The target was the regulatory chain of an aspartate carbamoyltransferase (UniProt Q9YBD5). Its site combined helical surface with neighboring loops, and the binder was a nanobody (VHH).

Target sequence: MEGEGLLVRKIRSGVVIDHIPPGRAFTMLKALGLLPPRGYRWRIAVVINAESSKLGRKDILKIEGYKPRQRDLEVLGIIAPGATFNVIEDYKVVEKVKLKLPEESQGVLRCPNPTCITRKEREKAVSKMVLVSQDPPAYRCVYCGTTVMGDEIHDLISP

Starting nanobody: EVQLVESGGGVVQPGGSLRLSCAASGYWFSEQAMSWVRQAPGKGPEWVSSIYSSGGRTQYADSVKGRFTISRDNSKNTLYLQMNSLRPEDTALYYCAKDFYSWTKHDRSSQGTLVTVSS

This is the structural model for those sequences.
């Protein structure tokens, strides 16, 4: 049934993210800087609420010509751990990565506590959030102990 | 381009109430935490309140806790601040900011709405 999931034609080069939990495709686009107000630089296909033998339902994201940066996998792993990140060249998968929650995040997740030392510009402290639970996902700030879990973690992603 | 437009400010006596609104456009409002910030004349910005993108969790400065309520309507791309039991020290220019981060920098911020609490 390999052709069954082709709601959008195959891409020659770029990225395909499969097995995205339903409802998170746009969160991924925002985190990658691909939503308005920024102009589109890539041809993007988004499939919302497709059938998935693995998840029941899923989102799929195809981005032609996109070349992932090192931090992109960390950001996407925070948003959709367990999703499949495929790098495509010449219509072939040349790299496949299962996205995972990073054990720690430095500079990517910002602490939401307004009184945290990392929120004070004079201190120049870089945020550091450590994973304290996989399910539900939860991160704790190493400086003030503030813990955030579930989908609220996505609000902490630094642009 | 991101635009944030505040309204609802005015002059009110101590003990009074006001409801501020912030209309947002040019970005995915429902995917973004939002904050209210105030700046009294001659002072630096002071964080007032924040709300997560879902509206499920809120945070308040100690100085306003119990008197102010932040809320949002994601279907209208609008952020609100209900201010009760207003005091003269609440007098400030109030403005909304995108996420938890941007309130410490007044970059691309709005004009704000002035609240004056005086007898």

Residues are numbered sequentially along each chain, without an antibody numbering scheme. All structures and binding effects described here were computed, and only experiments could confirm them.

In the starting model, the nanobody's first binding loop, CDR1, met T27, K30 and L35 of the target. CDR2 lay against the target's acidic helix residues E152 and D155, while CDR3 reached target R110, P112, R119 and L156. Framework residue W47 rested on target P114. Each variant was made from, and compared with, the best design so far, called the template.

The first variant carried W103Q in CDR3, where the tryptophan had only grazed target P114 and R119. The substitution was computed to be unfavorable, and the starting design remained the template. No reliable binding arrangement emerged for the variant. The tryptophan's faint contacts hardly explain the result, although its large ring may have helped to shape the loop.

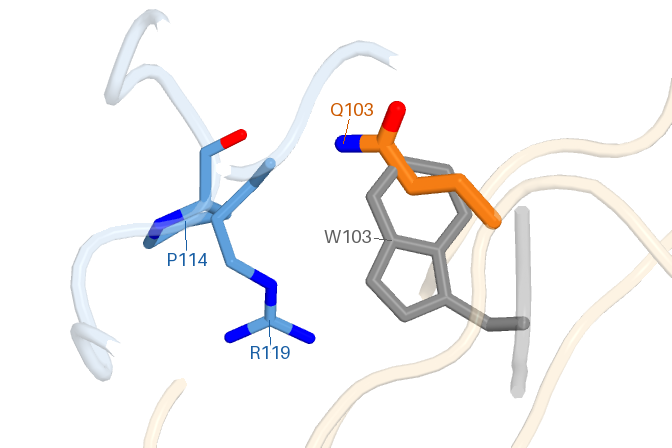
W103Q is shown with target P114 and R119, with the old side chain in gray, the new one in orange and target residues in blue. These views use one predicted model apiece and draw its polar contacts as dashes; the text follows the consensus of the predictions, so the two can differ.

In CDR1, Q32Y replaced a glutamine that had been hydrogen-bonded to target K30. This variant came out far ahead in the prediction and became the template. The tyrosine lay against K30 in place of the hydrogen bond, while binder E31 gave up its own packing on that lysine. Lysine has a long hydrocarbon stem beneath its charged tip, and an aromatic ring probably made better use of that surface than the flexible amide had.

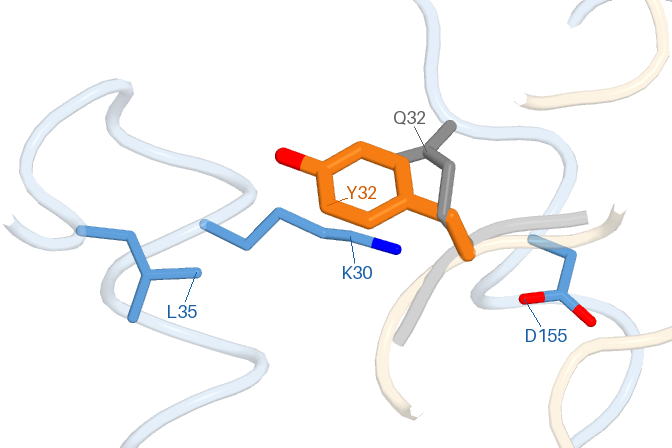
Q32Y is shown with target K30, L35 and D155.

Q59G removed a side chain just beyond CDR2 that had brushed the target loop of P112, N113 and P114. It was predicted to destabilize the complex severely and was not kept. The nanobody could no longer be placed with confidence. Glycine would leave that loop less covered, and its flexibility may also have loosened the binder strand supporting CDR2.

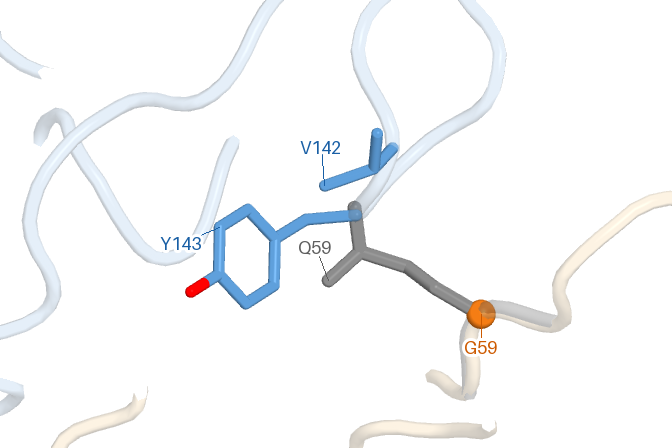
Q59G is shown with target V142 and Y143, with the old binder laid onto the new pose.

Q59I exchanged the same glutamine, with its light contacts to target P112, N113 and P114, for a branched hydrocarbon. The prediction was essentially unchanged, and the template kept glutamine. Isoleucine only skimmed the two prolines, and binder R57 lost a hydrogen bond to the backbone of target T147. Nonpolar character alone apparently offered little without a closer fit.

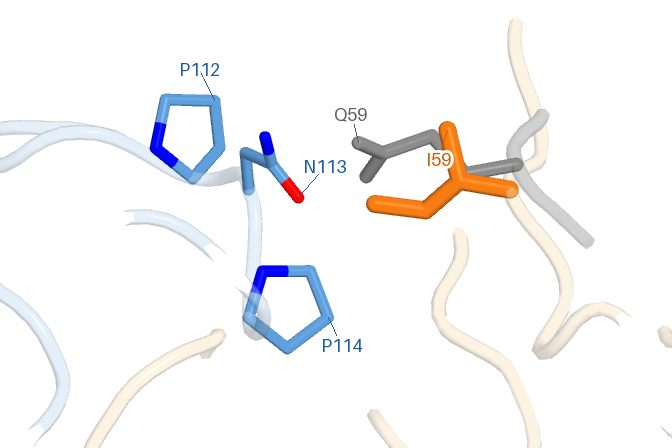
Q59I is shown beside target P112, N113 and P114.

E31F altered a CDR1 glutamate that had both packed against and hydrogen-bonded to target T27, with a further backbone hydrogen bond to target K30. The variant came out level with the template in the prediction and was set aside. Phenylalanine kept the backbone bond and spread over target F26, T27 and K30, and elsewhere binder T104 gained a hydrogen bond to target E121. The broader packing may simply have offset the lost hydrogen bond to T27.

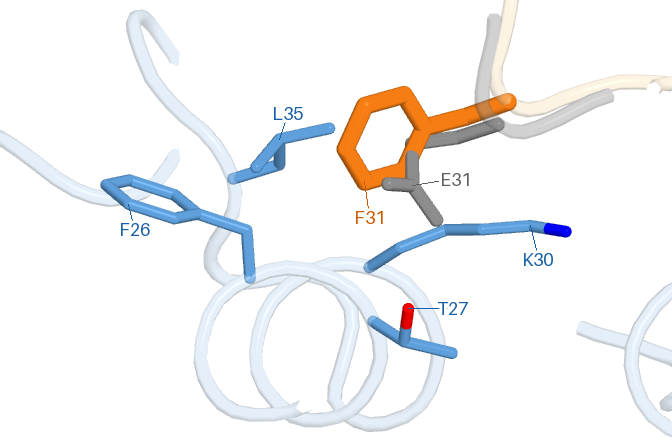
E31F is shown with target F26, T27, K30 and L35.

Q59M put methionine in place of the glutamine that lay loosely beside target P112, N113 and P114. This substitution was computed to be favorable and joined Q32Y in the template. Methionine settled against P112, making a closer contact than either glutamine or isoleucine had. The series suggested that the position benefited from a long, flexible, nonpolar side chain able to reach the proline ring, something glycine lacked altogether.

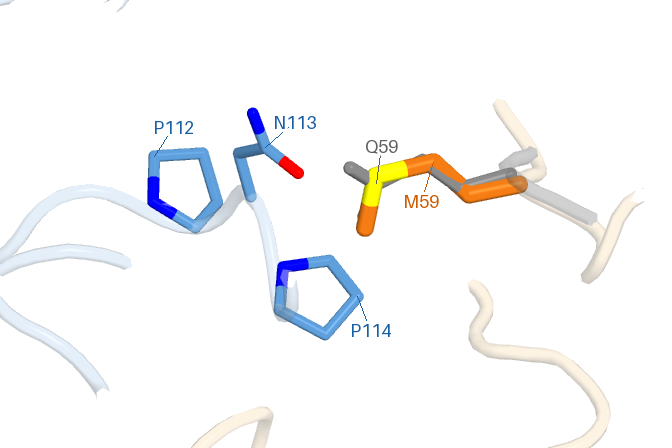
Q59M is shown beside target P112, N113 and P114.

F100Y added a hydroxyl to a CDR3 ring that had nestled among target P112, D155 and L156, while its backbone hydrogen-bonded to target R119. The variant fell far behind in the prediction, so phenylalanine stayed. Its modelled position was too uncertain for new contacts to be assigned. A plausible reading is that the space around the ring offered the hydroxyl neither enough room nor a suitable partner to replace the water it would shed.

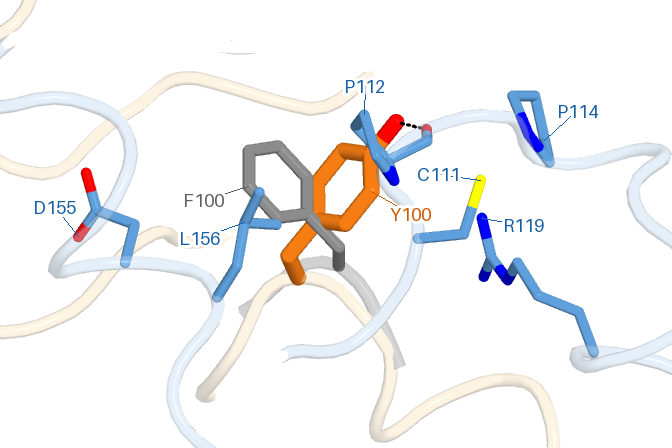
F100Y is shown with target C111, P112, P114, R119, D155 and L156.

In CDR2, S53A changed a serine that had hydrogen-bonded to target D155 through both its backbone and its side chain. The substitution was computed to be strongly unfavorable and was discarded. No dependable model of the complex resulted. A backbone amide and an adjacent hydroxyl can grip a carboxylate together, and alanine presumably suffered because it could supply only the backbone part.

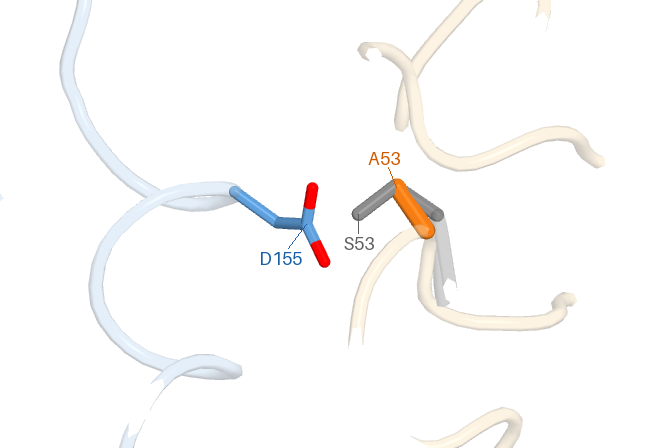
S53A is shown with target D155.

S53N replaced that serine, again paired with target D155, with a larger polar residue. This too was predicted to destabilize the complex greatly, and serine was retained. The binding geometry was again unresolved. Asparagine can donate hydrogen bonds, but its donor sits farther from the backbone, so the two variants together suggested a need for both small size and a precisely placed donor.

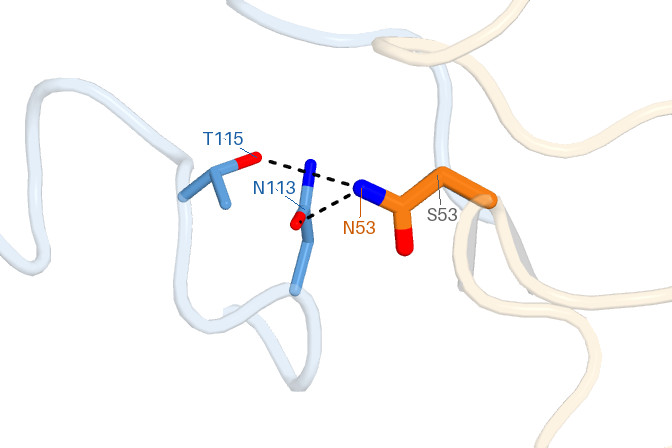
S53N is shown with target N113 and T115, with the old binder laid onto the new pose.

W28H substituted histidine for a CDR1 tryptophan that had rested on target F26 and L35 and hydrogen-bonded to the backbone of target P36. The prediction put it far behind the template, which stayed as it was. The variant had no trustworthy placement on the target. Although histidine also has a ring nitrogen that can donate a hydrogen bond, it was probably too small and polar to cover this hydrophobic patch.

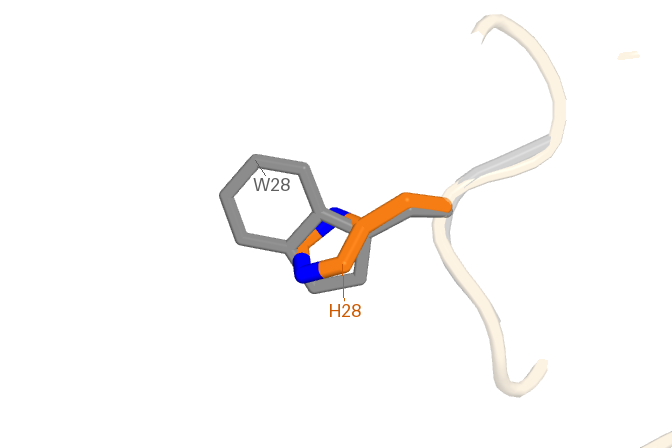
W28H is shown with the old binder laid onto the new pose, with no target residue near enough to be drawn.

T104E lengthened and charged a CDR3 residue that had made only glancing contact with target E121. It was predicted to stabilize the complex and was carried forward with Q32Y and Q59M. The glutamate formed salt bridges with target R110 and R119, both already engaged by other residues of CDR3. The gain most likely came from placing a negative charge within reach of these arginines, which the short, neutral threonine could not do.

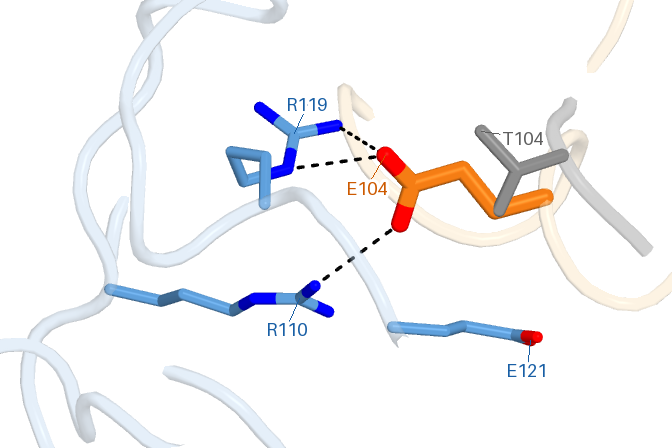
T104E is shown with target R110, R119 and E121.

Y32A cut the tyrosine lying against target K30 back to a methyl group. The variant came out behind in the prediction, and tyrosine was kept. Alanine scarcely reached target K30 and D155, and packing was lost between binder W28 and target F26 and between binder E31 and target T27. In exchange, binder E31 and M59 packed against target K30 and P114, respectively, and binder Y101 hydrogen-bonded to the backbone of target L156. These gains apparently did not make up for the ring, which may have helped to seat CDR1 as well as covering the lysine.

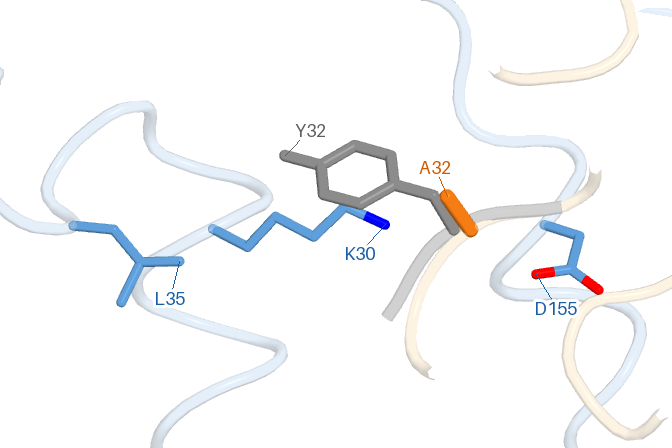
Y32A is shown with target K30, L35 and D155.

Y101W enlarged a CDR3 aromatic residue that had leaned on target R110 and R119 and hydrogen-bonded to the R110 backbone. Its computed effect was about neutral, leaving the template unchanged. Tryptophan kept contact with both arginines, extended to target L156 and S158, and bonded to the backbone of target C111 instead. Binder W28 also gained a hydrogen bond to the target P36 backbone, and binder F100 packed against L156. However, the salt bridges from binder R57 to target E152 and from binder E104 to target R110 disappeared, and binder K98 came near the similarly charged target R38. Poorer electrostatics may have cancelled the added packing.

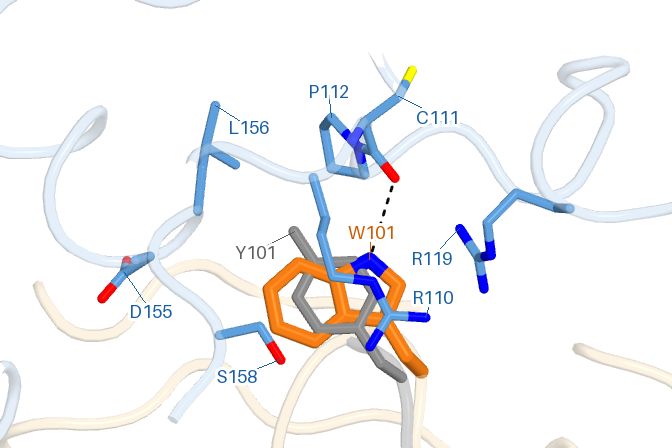
Y101W is shown with target R110, C111, P112, R119, D155, L156 and S158.

E31Q removed the charge from the CDR1 glutamate that packed against target T27 and hydrogen-bonded to both T27 and K30. The substitution was computed to be unfavorable and was not adopted. Glutamine preserved the hydrogen bonds but not the packing on T27. Farther away, binder F100 gained contact with target L156, while binder E104 lost its salt bridge to target R110 and the positive binder K105 approached that arginine. Because uncharged phenylalanine had been tolerated in an earlier template, loss of charge alone seemed an insufficient explanation. Packing on T27, shared by glutamate and phenylalanine, may have mattered, as may the distant changes.

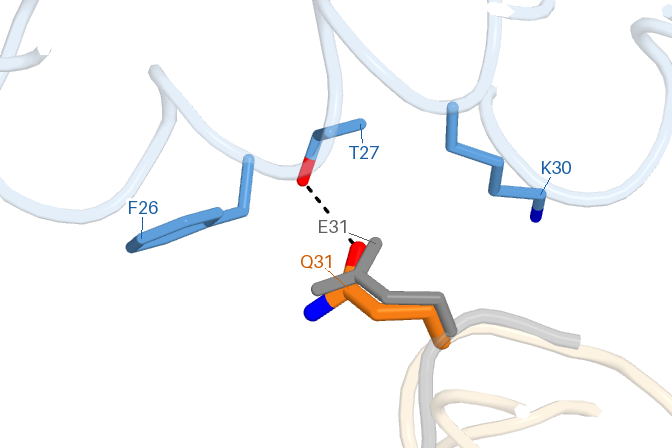
E31Q is shown with target F26, T27 and K30.

The best design overall was Q32Y+Q59M+T104E. It came out far ahead of the starting nanobody in the prediction, and its interface was modelled with confidence.

Final nanobody: EVQLVESGGGVVQPGGSLRLSCAASGYWFSEYAMSWVRQAPGKGPEWVSSIYSSGGRTMYADSVKGRFTISRDNSKNTLYLQMNSLRPEDTALYYCAKDFYSWEKHDRSSQGTLVTVSS

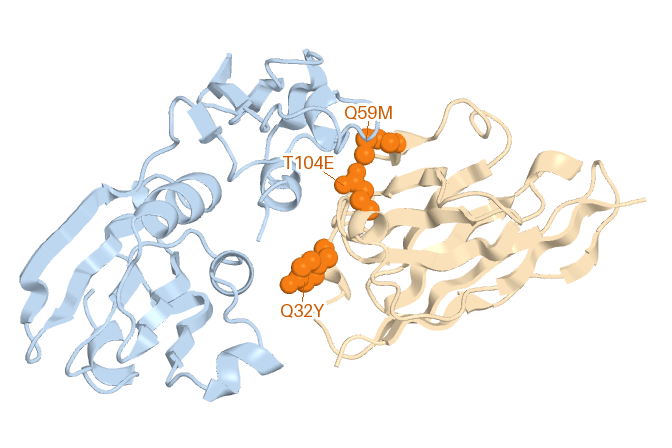
The whole final complex is shown with the target in pale blue, the binder in pale orange and the side chains that differ from the start as orange spheres.

Against this target, the predictions favored large aromatic residues in CDR1: tryptophan at binder position 28 for target F26, L35 and P36, and tyrosine at 32 for target K30. Binder position 31 accepted glutamate or phenylalanine, both of which packed against target T27. At the acidic helix, they favored a serine at binder position 53 hydrogen-bonded to target D155. Binder A33, Y52 and R57 also contacted that helix, and binder W47 covered target P114, although none of these was varied. Target P112 was best served by methionine at binder position 59 and phenylalanine at 100, and target R110 and R119 by an aromatic residue at binder position 101 together with glutamate at 104.

The changes to avoid in the binder, by the same predictions, were smaller side chains at 28, 32 or 103, glycine at 59, glutamine at 31, an added hydroxyl at 100, and removal or enlargement of the polar group at 53. Extra contact surface brought no predicted advantage where hydrogen bonds or salt bridges were lost along with it.